A binder for this site on a Cro/Cl family transcriptional regulator from Pseudomonadota has to cover nonpolar proline, leucine and aromatic side chains while accommodating the acidic and basic residues beside them. Burying the former tends to be favorable, whereas burying an unpaired charge is costly. All structures and binding outcomes here are predicted, not measured.

Target sequence: MNVHPIERAAGLLGGYKALADRLGVTKSAVHQWKGEGRQVPPEHCPDIERLTAGQVTCEQLNDKVDWAYLRSACS

Starting minibinder, 86 residues: SNNYFVVKLSKKAGIIVFPTKKKDVYKLYAVRNGRIMPESVTVSKEKLIKKLGKENYEILVSGKRIKDKEIRKKIFEILKKLIEEQ

Backbone model:
Amino acid sequence: MNVHPIERAAGLLGGYKALADRLGVTKSAVHQWKGEGRQVPPEHCPDIERLTAGQVTCEQLNDKVDWAYLRSACS
Amino acid sequence: SNNYFVVKLSKKAGIIVFPTKKKDVYKLYAVRNGRIMPESVTVSKEKLIKKLGKENYEILVSGKRIKDKEIRKKIFEILKKLIEEQ
């Protein structure tokens, strides 16, 4: 069974409330990010990656954003 | 939503603009050397328009590649300054 990346991030940071507080969102919002068909909002992904020291990545949190494009070469 | 806007100045320098769940509020991240940096700031649409001017704001959020190099550099430098001022 695969653990949702948000559940892993919450575990690393001391729980859902701790993660929510660091992101400036409600605990309810963080729980909703695990919902079927939902993706972690892209604006929070870099902070979660940083807070988890890279153990939970933007790519794991949201598979719809082209993170390689965002990280890479000028247009 | 998975929407974003990007200003890429060079091979290794850019700025990402994410709309947030709050209407008319954006989160800006610096990108350097292939990494999304911890330097970030949350700014309102009103502040973006104040700093960029309405025309440059509309260019930024158009979702289109900014082809004019002078406009792109101007927008980049203004957004960079917003990140640095936090």

Each mutant carries swaps in the binder and is compared with the reference, the best design so far.

T20R+P38E ranks far lower than the starting design. On strand 2, R20 adds a salt bridge to target E43, while loop residue E38 touches target R50, as proline does, without forming one. Binder N2 loses target P42, but these small changes do not explain so large a drop.

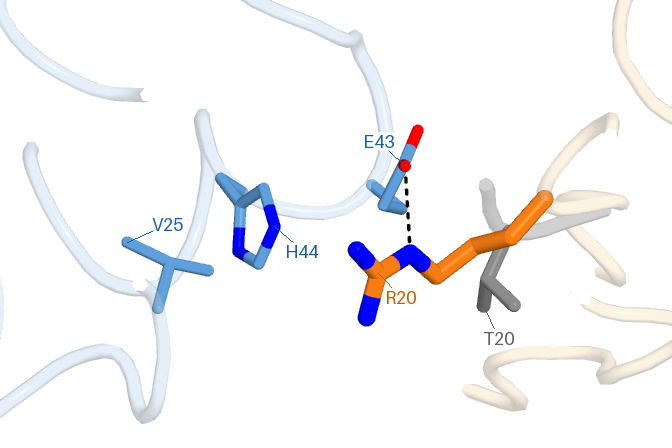
T20R, with the old side chain gray, the new one orange, and target V25, E43 and H44 blue. Each close-up shows one of several predicted models, with close polar atoms joined by dashes; some don't hold up in repeat predictions, and the text doesn't count them.

I16R+T20E is much less likely to bind, by the model, and cannot be placed reliably. In the reference, strand 2 residues I16 and T20 lie against target L70 and E43, respectively. A charge beside leucine and an acid beside an acid could each be unfavorable.

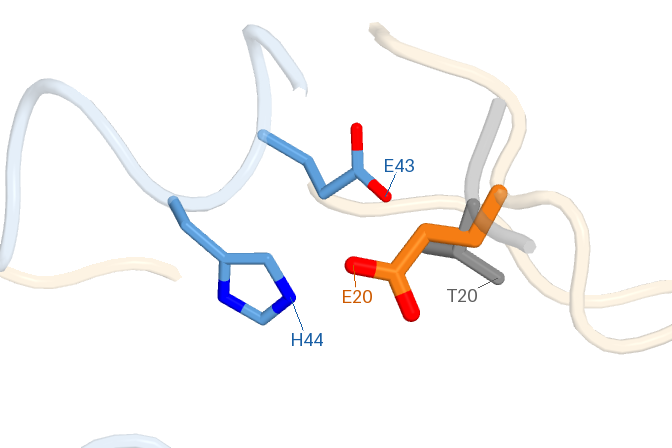
T20E, overlaid on the reference pose, with target E43 and H44.

Y4F+I36T is predicted to impair binding severely, leaving no trustworthy complex. Binder Y4, on strand 1, normally covers target V65, Y69 and L70, and loop residue I36 meets target P46, W67 and R71. The missing tyrosine hydroxyl or the smaller, more polar threonine may be responsible.

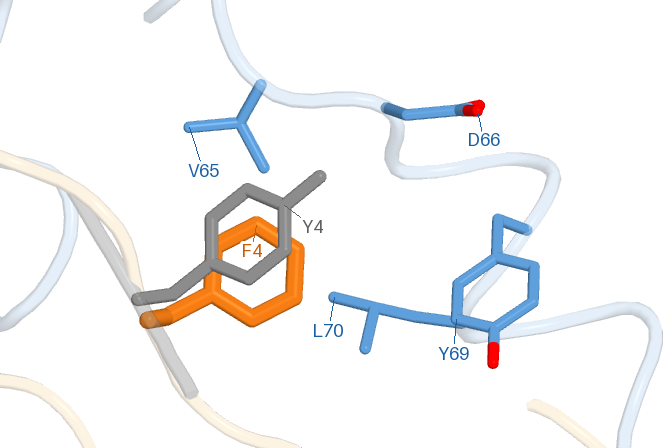
Y4F with target V65, D66, Y69 and L70.

I16R+R65P ranks far below the reference, and its placement is uncertain. Binder R65, in a loop, only grazes target S75, so suspicion falls on replacing the nonpolar contact between I16 and target L70, although proline could also distort the loop.

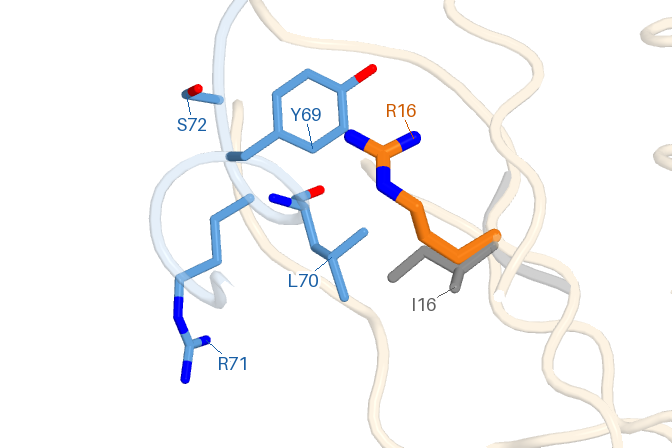
I16R, superimposed on the reference pose, with target Y69, L70, R71 and S72.

G34W+I36Y is expected to reduce affinity sharply, and no dependable arrangement emerges. Binder G34 sits in a loop at the edge of target R71, which I16 also contacts. Two bulky rings may crowd this region, or the loop may need glycine's flexibility.

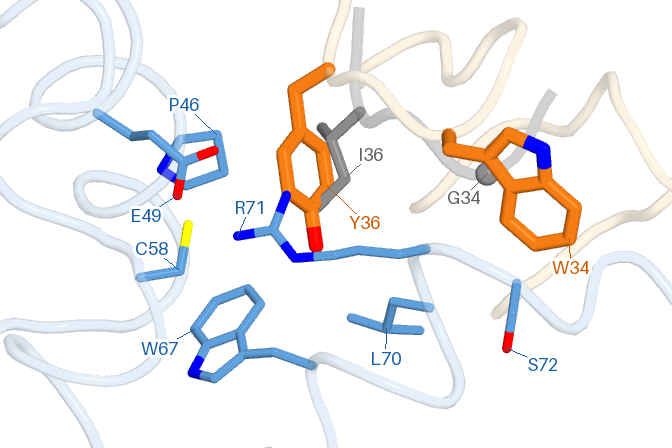
G34W and I36Y with target P46, W67, L70 and R71.

N2L+F18M is predicted to diminish binding greatly. In its loop, L2 keeps target K64 but loses target P42, V65 and the hydrogen bond to N62. On strand 2, F18 spans target P42, E43, W67 and L70, whereas M18 holds no lasting contact, and the binder shifts. A flexible chain seems a poor substitute for the ring.

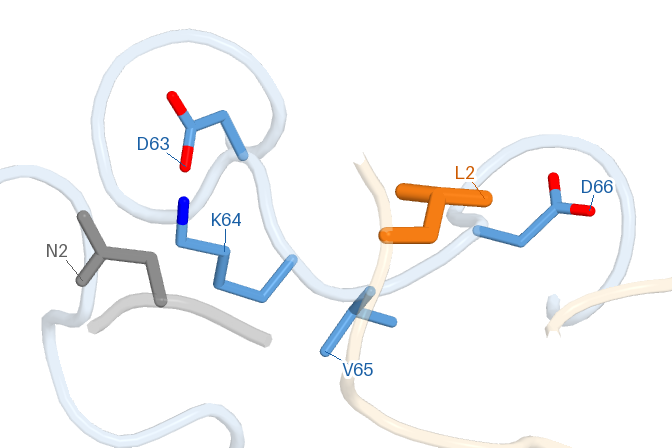
N2L, with the old binder overlaid on the new pose, near target D63, K64, V65 and D66.

With Y4W+Y29V, the design ranks much lower. W4 retains target V65 and L70 but loses Y69. On strand 3, binder Y29 rests on target P46 and hydrogen-bonds to target D47 and the E43 backbone; V29 merely brushes P46. Valine probably lacks the reach and polarity needed here.

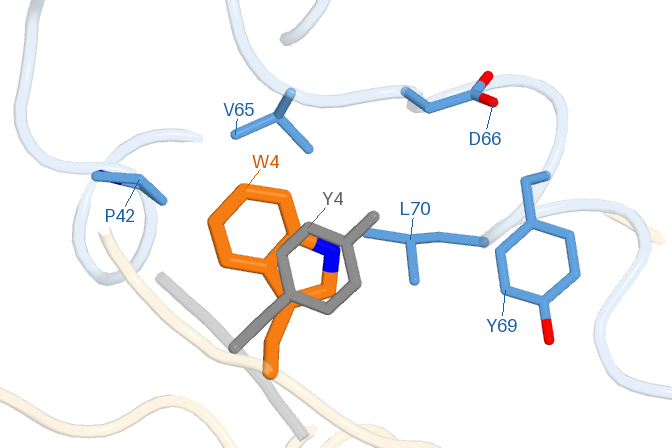
Y4W with target P42, V65, Y69 and L70.

Y29D+I36F is predicted to improve binding and becomes the reference. D29 trades the tyrosine's hydrogen bonds for a salt bridge with target R50, despite lying near target D47. F36 keeps the isoleucine's partners and adds target C58 and L70. The binder shifts, so that its Y4 and K8 hydrogen-bond to the backbones of target D66 and L70, while its N2 loses contacts. Charge pairing and fuller nonpolar coverage may both contribute.

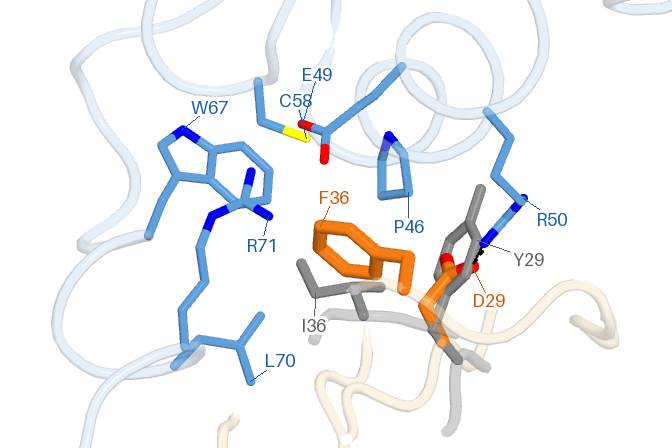
Y29D and I36F with target P46, R50, C58, W67 and L70.

T20G+M37F ranks lower than this new reference. G20 gives up a faint contact with target E43, and loop residue F37 preserves the backbone hydrogen bond to target R50. Binder Y4 loses its bond to target D66. Glycine may also loosen strand 2.

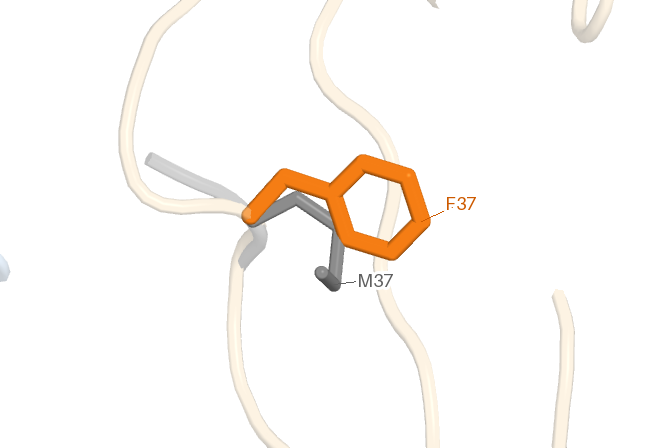
M37F, with no target residue near enough to draw.

D29L+F76Y is expected to reduce affinity substantially. L29 still touches target P46 but cannot pair with target R50, and the hydrogen bonds from binder Y4 and K8 disappear. Position 76, in helix 3, has no stable target contact either way, which points tentatively to the lost salt bridge.

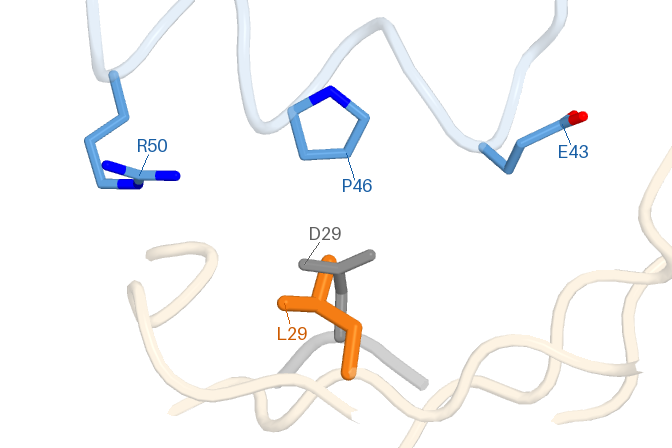
D29L with target E43, P46 and R50.

By the model, G34A+S40D is far less likely to bind. A34 leans on target R71 but lacks glycine's backbone hydrogen bond to it. Loop residue D40 loses serine's light contacts with target D47 and R50. Even a methyl group at position 34 may disturb the loop's geometry.

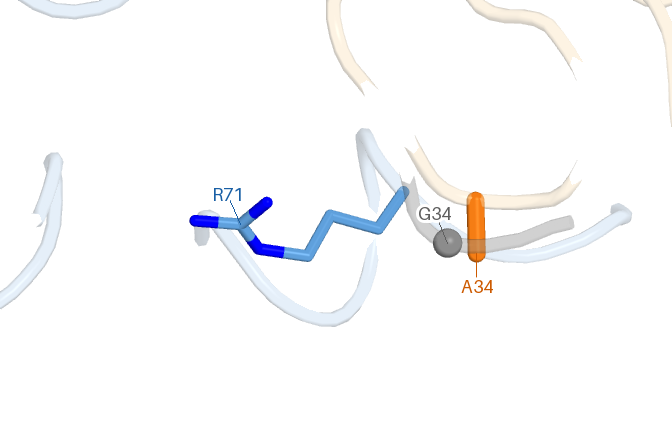
G34A beside target R71.

T20L+F36Y is predicted to impair binding strongly. L20 makes fuller contact with target E43, but Y36 loses target L70 and R71 while keeping P46, C58 and W67. The added hydroxyl may be hard to accommodate in this largely nonpolar patch.

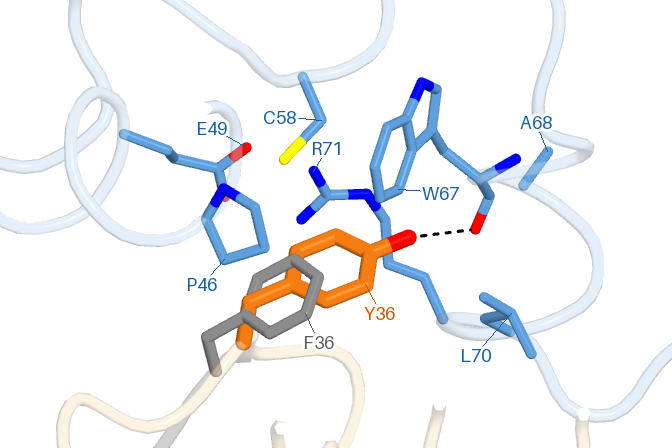
F36Y with target P46, C58, W67, L70 and R71.

F18W+F36Y ranks far lower. W18 gains target V65 and L70 but leaves P46, and Y36 exchanges target L70 for E49. Binder Y4 and K8 lose their hydrogen bonds to the target backbone, suggesting that the larger side chains disturb the fit of strand 1.

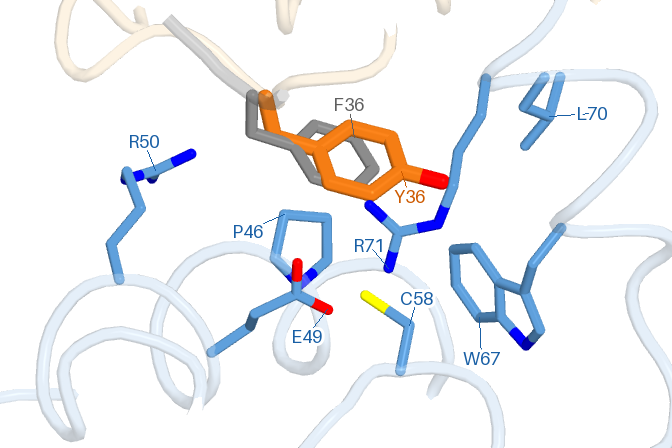
F36Y with target P46, E49, R50, C58 and W67.

K11L+G14V is predicted to diminish binding. Loop residue L11 draws back from target A73, while V14, on strand 2, reaches it in place of glycine's marginal contact with target L70. Binder Y4 and K8 again lose their hydrogen bonds, which may outweigh the added nonpolar contact.

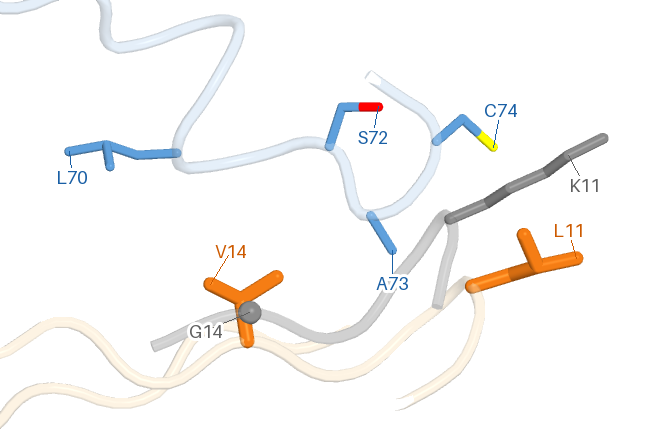
K11L and G14V with target L70, S72, A73 and C74.

K21N+V31W is less likely to bind, by the model. Loop position 21 skims target E43 either way. On strand 3, W31 keeps target L70 and adds R71, but binder D29 loses its salt bridge and G34 its backbone hydrogen bond. The bulky indole may displace these neighbors.

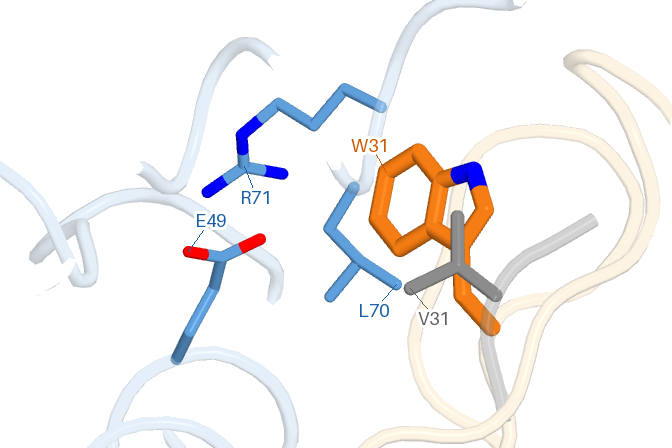
V31W with target E49, L70 and R71.

P19Y+M37T is expected to enhance affinity, and both swaps are carried forward. Y19, on strand 2, loses proline's slight contact with target E43, and T37 keeps the backbone hydrogen bond to target R50. Elsewhere, binder V6 gains target L70 and binder F36 gains R50. Neither new side chain adds a contact, so the benefit is presumably indirect.

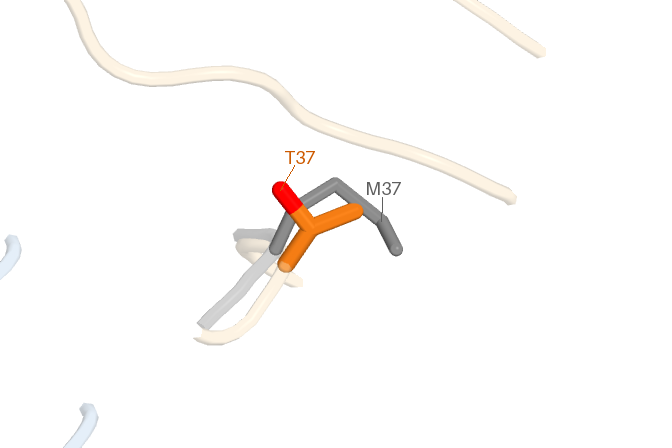
M37T, with no target residue within drawing range.

Y4F+G34Y ranks far below the updated reference. F4 touches target V65 and L70 but has no hydroxyl to bond with the backbone of target D66. Y34 meets target S72 and gives up the backbone bond to R71. The binder shifts, and its V6 and K8 leave target Y69, consistent with the lost bonds helping to position it.

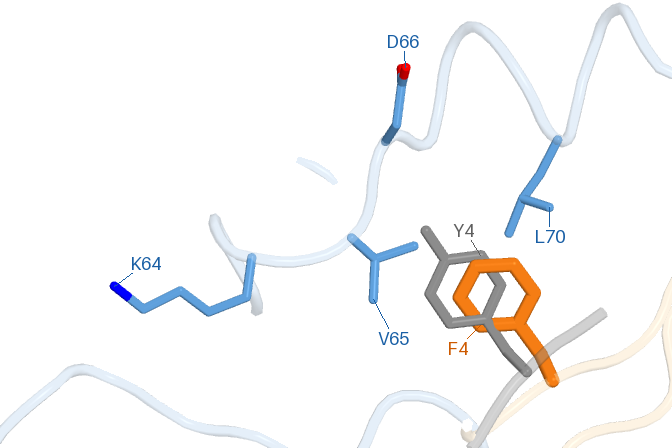
Y4F with target K64, V65, D66 and L70.

The best design overall carries P19Y+Y29D+I36F+M37T. It ranks higher than the start and has a confidently predicted interface.

Final sequence: SNNYFVVKLSKKAGIIVFYTKKKDVYKLDAVRNGRFTPESVTVSKEKLIKKLGKENYEILVSGKRIKDKEIRKKIFEILKKLIEEQ

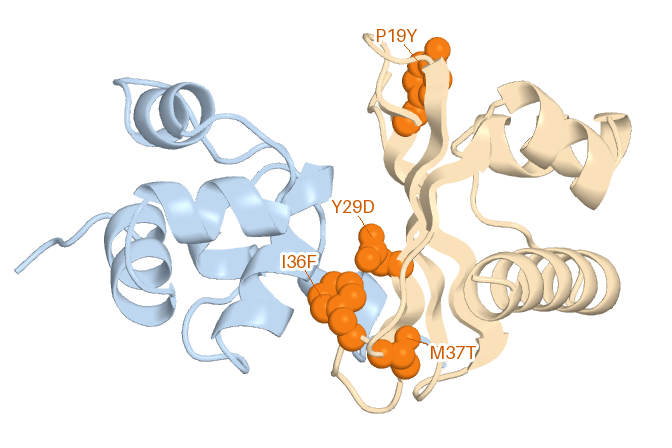
The final complex, with the target pale blue, the binder pale orange, and side chains that differ from the start as orange spheres.

The predictions favor phenylalanines at binder positions 18 and 36, both over target P46 and W67, with aliphatic binder residues V6, I16 and V31 around target L70. Beside this nonpolar center, they favor complementary charges, with binder D29 paired to target R50 and binder K27 to target D47. Hydrogen bonds complete the interface: the side chains of binder Y4 and K8 reach the target backbone at D66 and L70, and the backbones of binder G34 and T37 engage target R71 and R50.

Because the swaps come in pairs, the role of any single one remains an inference. With that caveat, the predictions favor keeping binder Y4, T20 and G34, and avoiding arginine at 16, methionine or tryptophan at 18, aliphatic residues at 29, tryptophan at 31, and hydroxyl-bearing side chains at 36. Extra bulk generally fares poorly when it comes at the expense of the surrounding polar bonds.